# Recognizing a helical face of a Sulfuricurvum hemerythrin-like protein

This site on a hemerythrin-like domain-containing protein from Sulfuricurvum mixes aromatic rings, lysines and small polar side chains. Covering oily groups sheds water favorably, but covering polar ones is costly unless they find new partners. A binder, here a 93-residue minibinder, must manage both.

Target sequence: MATGLEWSEEYRLGISGIDAQHEHLFEIVGRIAALDALTSTKEELKAILGELNSYMSEHFRDEEIYMRRIGFPAYEYHRNLHHEIIEFVNQSITTSPTLAMIRTKLKFIIKKALIDHIVTEDMKYKLYAETLKDYVDECTVELD

Starting binder: EIREIIEEIIEALEELLEIAEEEFEEEIAEFIIIAIEQDLELIGQLIEALRRSRRGSRRVRRNIRRQLRAVLRDVRLFLRIVRRFARRNRRRR

Here is the predicted structure of the unmutated complex.
Amino acid sequence: MATGLEWSEEYRLGISGIDAQHEHLFEIVGRIAALDALTSTKEELKAILGELNSYMSEHFRDEEIYMRRIGFPAYEYHRNLHHEIIEFVNQSITTSPTLAMIRTKLKFIIKKALIDHIVTEDMKYKLYAETLKDYVDECTVELD
Amino acid sequence: EIREIIEEIIEALEELLEIAEEEFEEEIAEFIIIAIEQDLELIGQLIEALRRSRRGSRRVRRNIRRQLRAVLRDVRLFLRIVRRFARRNRRRR
């Protein structure tokens, strides 16, 4: 049964490094959604959430590098959105009384932060990149 | 005092429901509604525990009050998050 939080080809931007990271984020999200409230431990949830937090931070950093590389005009606004997402995830983990409440709030944040963010905000820098003479369709971190 | 905490929780939950119905599409609103139902279920359990402790110790009532305040914190945090994304939706229009 689909959870509504699965990877879809319509989310693909066409930037290989970034697309691979988005697909991996959906894999982590799928493991969070699959946790069984009756059999999963607090330690298992904390481990997956730590993995999500670390990977989101790395992914957002790589996106920000790509946006700077192409000169995306709204870079600072986009970076601020990334900061908000990380903050909301961390706060939801620390304040929620139960595992079920954590999962529900994270599903909301992931849907708005991951899926809607990709379709609306990430698409903006992808479309900007396509207007450049040297369109970059691969995210690679390189020193100048 | 316990009554006041519950009233504050319900007020915040009512605002969450209003935002869910007015500011978000059905799929997203469903996540908010499920969160509201989870909060209401926990409150119901705490109210029942309070009723069973009418002749119980002050320690039990104090623990129930503490749990209700944790629920209030949780609802207020989620309300702040939901308000932020609702504000983002309006700006994108």

All structures and binding outcomes here are computational predictions, and none has been measured. Each mutant is compared with the parent sequence, the best design up to that point. Changed residues belong to the binder, and the partners they touch belong to the target.

## Arginines 80 and 91 to lysine

Arg80 hydrogen-bonds to Gln91, while Arg91 only grazes Tyr77. With both changed, predicted affinity holds steady and the parent stays. Neither lysine makes a lasting contact, suggesting that the hydrogen bond is dispensable.

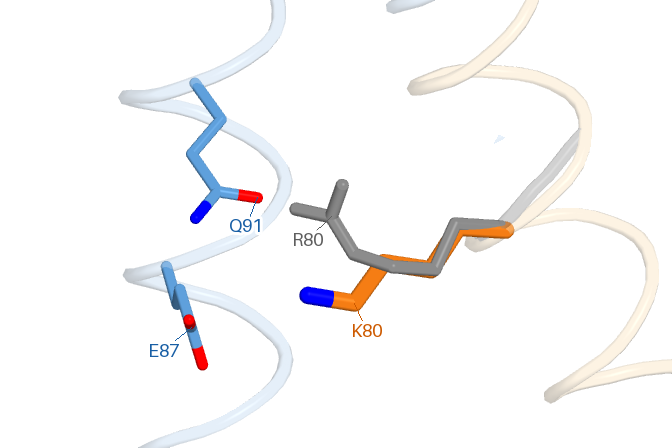
Arginine 80 to lysine near Glu87 and Gln91, with the old side chain gray, the new orange and target residues blue. Dashes in these pictures mark polar contacts in a single prediction; only those that persist from model to model count as bonds in the text.

## Glutamine 38 to arginine, phenylalanine 85 to lysine

Gln38, in the binder's second helix, hydrogen-bonds to Thr104 and the Ala100 backbone. Phe85, in the third, lies against Phe88, Phe108, Lys112 and Ala113. Predicted affinity falls sharply, and no reliable complex emerges. Added positive charge may suit this lysine-rich face poorly, though either change could be responsible.

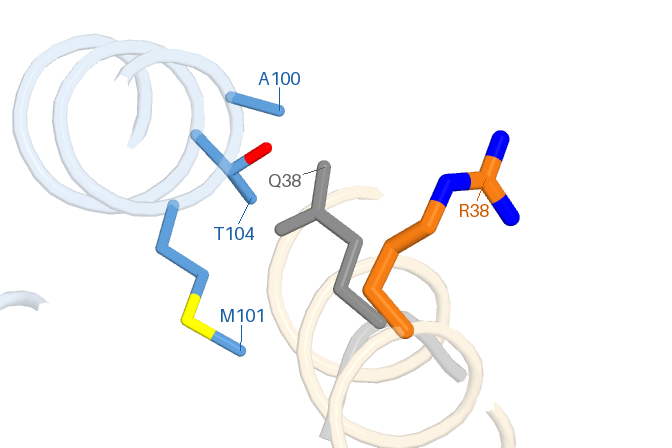
Glutamine 38 to arginine, overlaid on the parent's pose beside Ala100, Met101 and Thr104.

## Aspartate 74 to tyrosine, phenylalanine 85 to methionine

Asp74 hydrogen-bonds to Ser96 and pairs with Lys105; Phe85 covers Phe88 and Phe108. Predicted binding is much weaker. Tyr74 spreads across Gln91, Ser92, Thr95 and their neighbors but forfeits the salt bridge, while Met85 misses Phe88. The binder's Gln38 also loses its backbone hydrogen bond. The broader contact apparently cannot repay these losses.

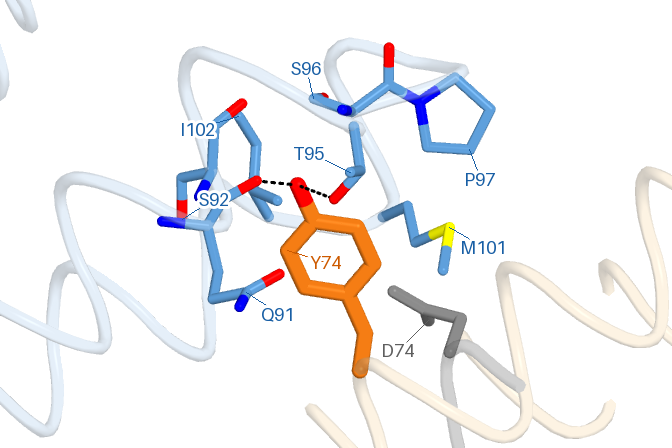
Aspartate 74 to tyrosine among Gln91, Ser92, Thr95, Ser96, Pro97, Met101 and Ile102.

## Phenylalanine 24 to methionine, isoleucine 81 to threonine

Phe24, in a loop, touches Phe108 and Lys112; Ile81 meets Phe88, Phe108 and Ile109. Predicted affinity is essentially unchanged, so the parent remains. Met24 disengages and Thr81 keeps only Phe88. New contacts may compensate, including a salt bridge from the binder's Glu25 to Lys112.

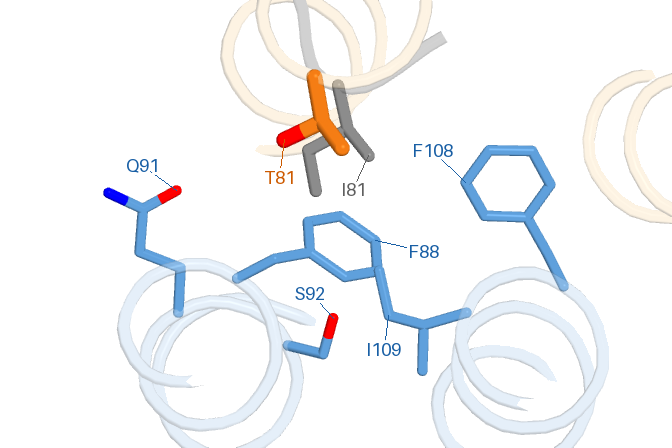
Isoleucine 81 to threonine near Phe88, Gln91, Ser92, Phe108 and Ile109.

## Isoleucine 28 to serine, alanine 35 to glycine

Ile28 rests on Phe108, Lys111 and Lys112, and Ala35 brushes Thr104. The pair is predicted to improve binding, and this mutant becomes the parent sequence. Both new residues scarcely reach the target, but the binder's Phe31 gains Leu5 and its Arg92 gains Thr120. Smaller side chains may let the helices settle differently.

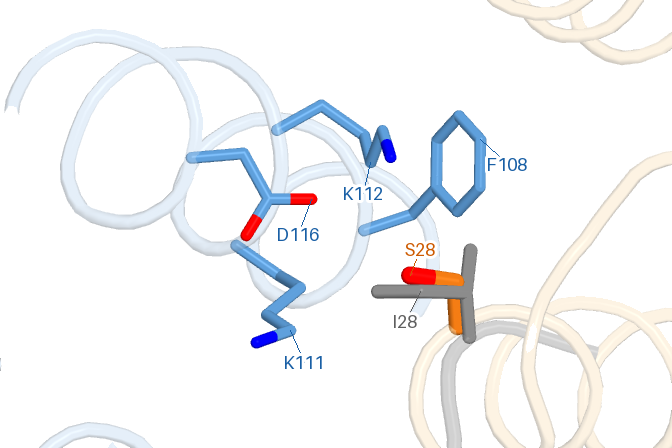
Isoleucine 28 to serine near Phe108, Lys111, Lys112 and Asp116.

## Glutamate 25 to aspartate, glutamine 38 to glutamate

Glu25 sits near the like-charged Asp116, and Gln38 bonds to Ala100 and Thr104. Predicted affinity decreases. Asp25 has no stable partner, and Glu38 keeps Thr104 but loses the backbone bond, as expected when a carboxylate replaces a hydrogen-donating amide. That loss may contribute, as may the binder's Arg92 leaving Thr120.

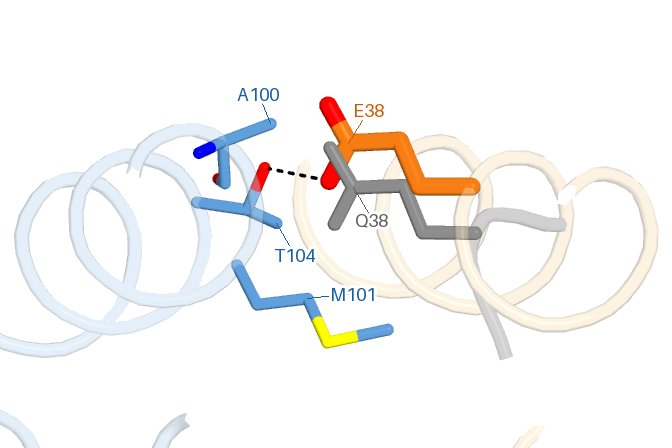
Glutamine 38 to glutamate beside Ala100, Met101 and Thr104.

## Glycine 35 to phenylalanine, arginine 84 to phenylalanine

Gly35 skims Thr104, while Arg84 pairs with Glu84 and leans on Phe88. Predicted binding is about the same, and neither change is kept. Phe35 reaches Lys105, and Phe84 lies against Leu81, Glu84 and Phe88. Added packing may offset the lost salt bridge.

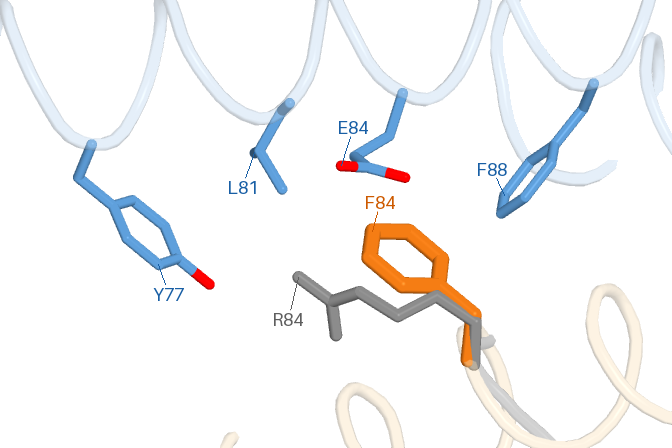
Arginine 84 to phenylalanine near Tyr77, Leu81, Glu84 and Phe88.

## Aspartate 39 to serine, arginine 88 to leucine

Asp39 is marginally in contact with Met101, and Arg88 lies on Leu81. Predicted affinity rises, and both changes enter the parent sequence. The new residues keep the same partners. Leucine is plausibly a better match than arginine for the nonpolar Leu81, although serine's share cannot be separated.

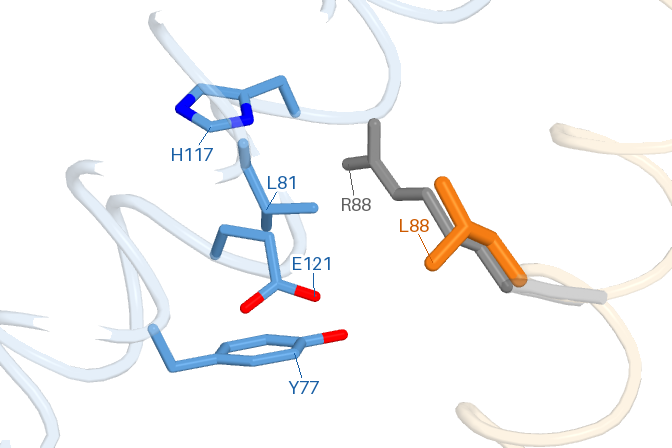
Arginine 88 to leucine near Tyr77, Leu81, His117 and Glu121.

## Aspartate 74 to asparagine, leucine 88 to isoleucine

Asp74 engages Ser96 and Lys105, and Leu88 touches Leu81. Predicted affinity shows no clear shift, leaving the parent in place. Asn74 hydrogen-bonds to both partners, and Ile88 retains Leu81. A compact polar group may therefore suffice at 74, even without charge.

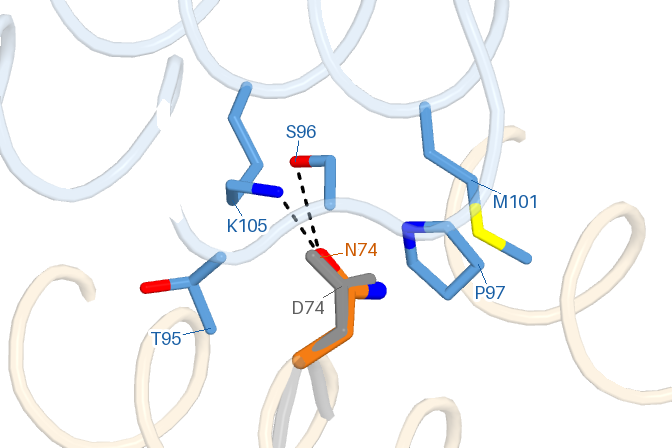
Aspartate 74 to asparagine near Thr95, Ser96, Pro97, Met101 and Lys105.

## Isoleucine 81 to leucine, leucine 88 to arginine

Ile81 nestles among Phe88, Phe108 and Ile109, while Leu88 covers the target's Leu81. These changes are predicted to weaken binding. The leucine at 81 keeps isoleucine's partners, but Arg88 makes only glancing contact. This fits a preference for an aliphatic residue at 88, though altered shape at 81 could also matter.

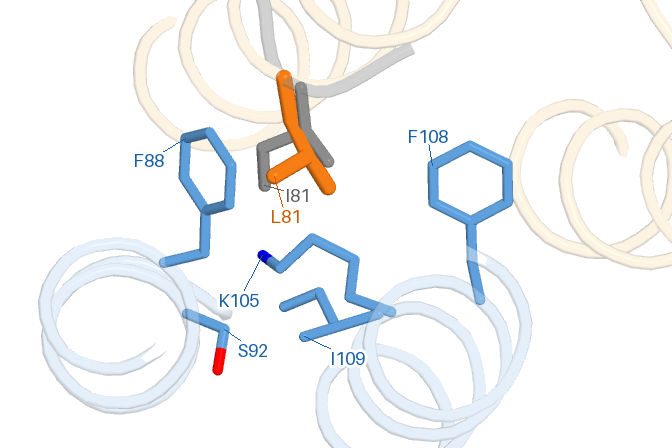
Isoleucine 81 to leucine among Phe88, Ser92, Lys105, Phe108 and Ile109.

## Phenylalanine 31 to aspartate, glutamine 38 to glutamate

Phe31 contacts Leu5, Lys107 and Phe108; Gln38 bonds to Ala100 and Thr104. Predicted affinity stays level, and the parent is retained. Asp31 trades ring packing for salt bridges to Lys107 and Lys111, while Glu38 again lacks the backbone bond. The new ion pairs may balance those losses.

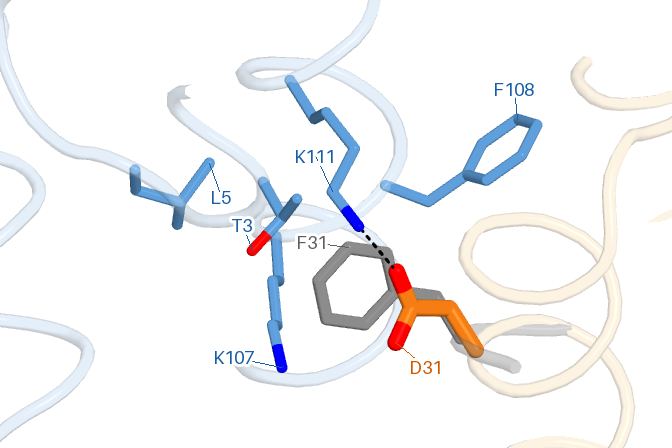
Phenylalanine 31 to aspartate near Thr3, Leu5, Lys107, Phe108 and Lys111.

## Glutamine 38 to arginine, aspartate 74 to leucine

Gln38 bonds to Ala100 and Thr104, and Asp74 to Ser96 and Lys105. The combination is predicted to impair binding severely, and modelling finds no dependable arrangement. Arginine may be too long for its site, and leucine cannot hydrogen-bond through its side chain; their separate costs are unknown.

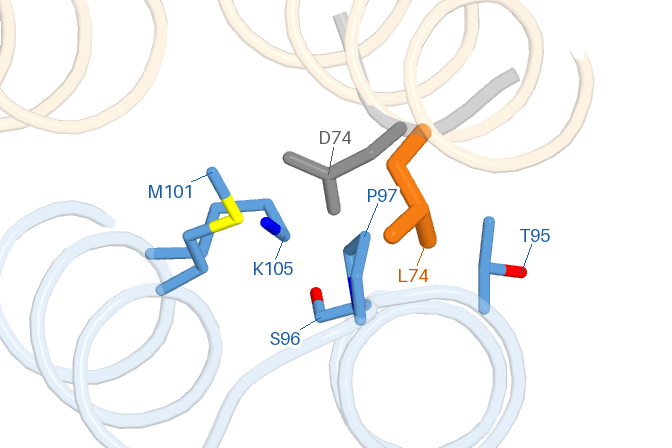
Aspartate 74 to leucine, overlaid on the parent's pose near Thr95, Ser96, Pro97, Met101 and Lys105.

## Isoleucine 34 to aspartate, leucine 77 to glutamine

Ile34 touches Thr104, and Leu77 rests against Gln91 and Thr95. Predicted affinity falls. Asp34 stays on Thr104 and Gln77 hydrogen-bonds to Thr95 and Lys105, but the binder's Gln38 loses Met101 and its backbone bond. The new hydrogen bonds may not cover the cost of taking polar groups out of water.

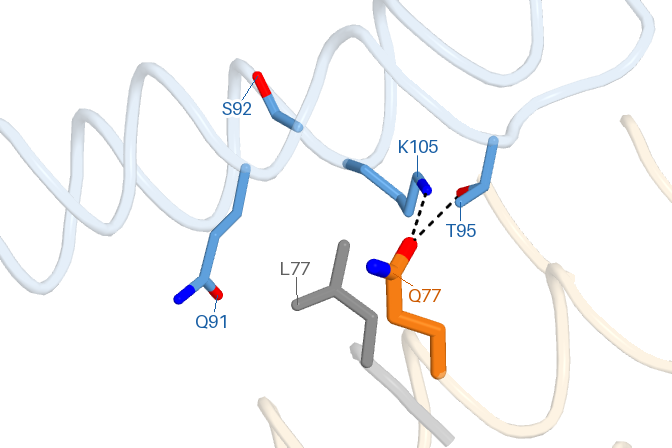
Leucine 77 to glutamine near Gln91, Ser92, Thr95 and Lys105.

## Isoleucine 34 to tyrosine, phenylalanine 78 to valine

Ile34 adjoins Thr104, while Phe78 spans Lys105 and Phe108. Predicted affinity decreases steeply. Tyr34 retains Thr104, but Val78 no longer reaches Phe108, and the binder's Gln38 loses its backbone bond. A gap beside Phe108 is a likely cause, though tyrosine's bulk may contribute.

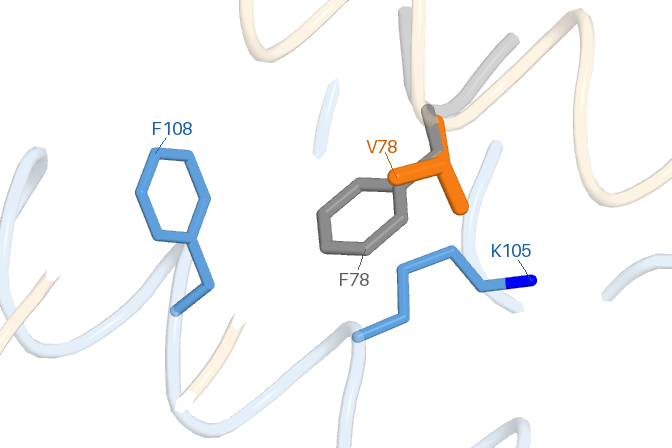
Phenylalanine 78 to valine beside Lys105 and Phe108.

## Isoleucine 81 to aspartate, phenylalanine 85 to glutamate

Both original residues touch Phe88 and Phe108, with Ile81 also meeting Ile109 and Phe85 reaching Lys112 and Ala113. Predicted binding is weaker. Asp81 keeps only Phe88, and Glu85 touches Phe108 and Lys112 without forming a salt bridge. Unpaired carboxylates probably sit poorly on this hydrophobic patch.

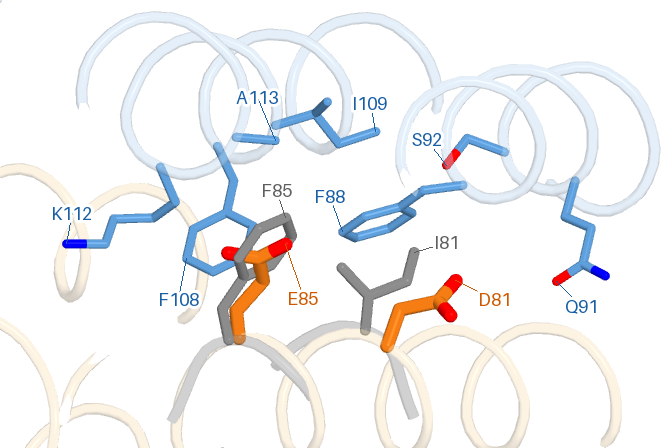
Isoleucine 81 to aspartate and phenylalanine 85 to glutamate near Phe88, Phe108, Ile109, Lys112 and Ala113.

## Isoleucine 32 to valine, valine 71 to isoleucine

Ile32 meets Phe108, and Val71 grazes Pro97. Predicted affinity hardly moves, so the parent stands. The contacts persist, suggesting that both positions tolerate small differences in size.

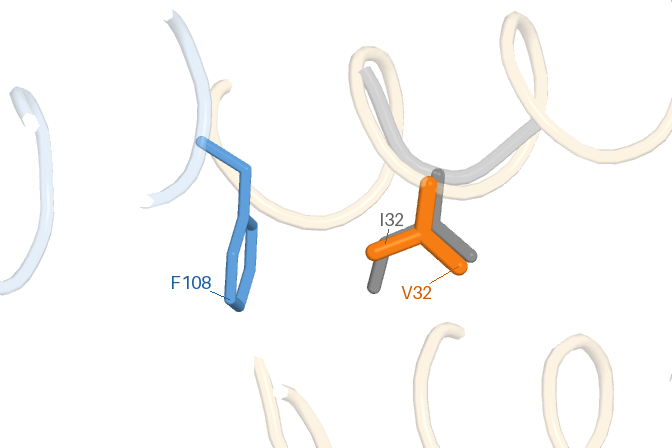
Isoleucine 32 to valine beside Phe108.

## Phenylalanine 24 to methionine, glutamate 25 to aspartate

Phe24 lies on Phe108 and Lys112, and Glu25 now pairs with Lys111. Predicted binding is comparable to the parent's, and the changes are not adopted. Met24 keeps Phe108, while Asp25 pairs with Lys112 but approaches the like-charged Asp116. This loop appears adaptable.

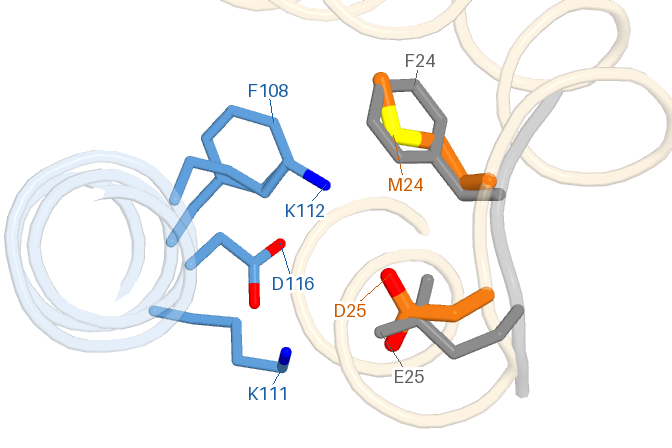
Phenylalanine 24 to methionine and glutamate 25 to aspartate near Phe108, Lys111, Lys112 and Asp116.

## The resulting design and its site

The best design carries isoleucine 28 to serine, alanine 35 to glycine, aspartate 39 to serine and arginine 88 to leucine. Its interface is modelled with confidence, and its predicted binding is much stronger than the starting binder's.

Final binder: EIREIIEEIIEALEELLEIAEEEFEEESAEFIIIGIEQSLELIGQLIEALRRSRRGSRRVRRNIRRQLRAVLRDVRLFLRIVRRFARLNRRRR

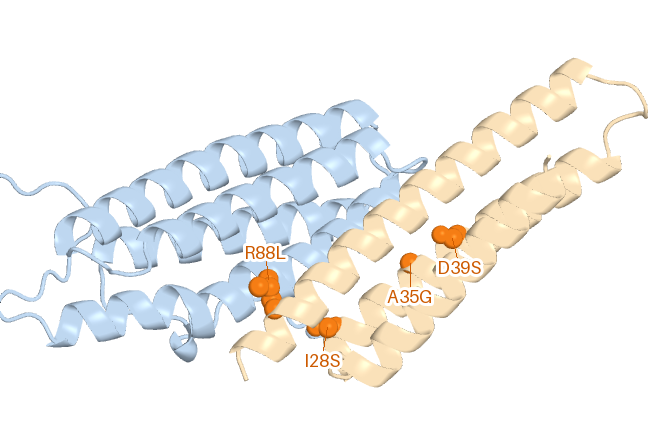
The final complex, with the target pale blue, the binder pale orange and side chains that differ from the start as orange spheres.

Because changes came in pairs, preferences at single positions remain inferences. The predictions favor a hydrophobic core over the target's Phe88, Phe108 and Ile109, with phenylalanine at binder positions 78 and 85 and isoleucine at 81, where threonine is tolerated. Alongside it, they favor glutamine at 38 for Ala100 and Thr104, aspartate or asparagine at 74 for Ser96 and Lys105, and leucine or isoleucine at 88 for Leu81. Small residues suit binder positions 28 and 39, while 24, 25, 31, 35 and 84 allow some variety.

The predictions argue against charge at 81 and 85, a smaller residue at 78, arginine at 38, large hydrophobic groups at 74, and polar replacements at 34 and 77 together. They favor keeping the target's oily center covered and placing polar groups around it, where partners are within reach.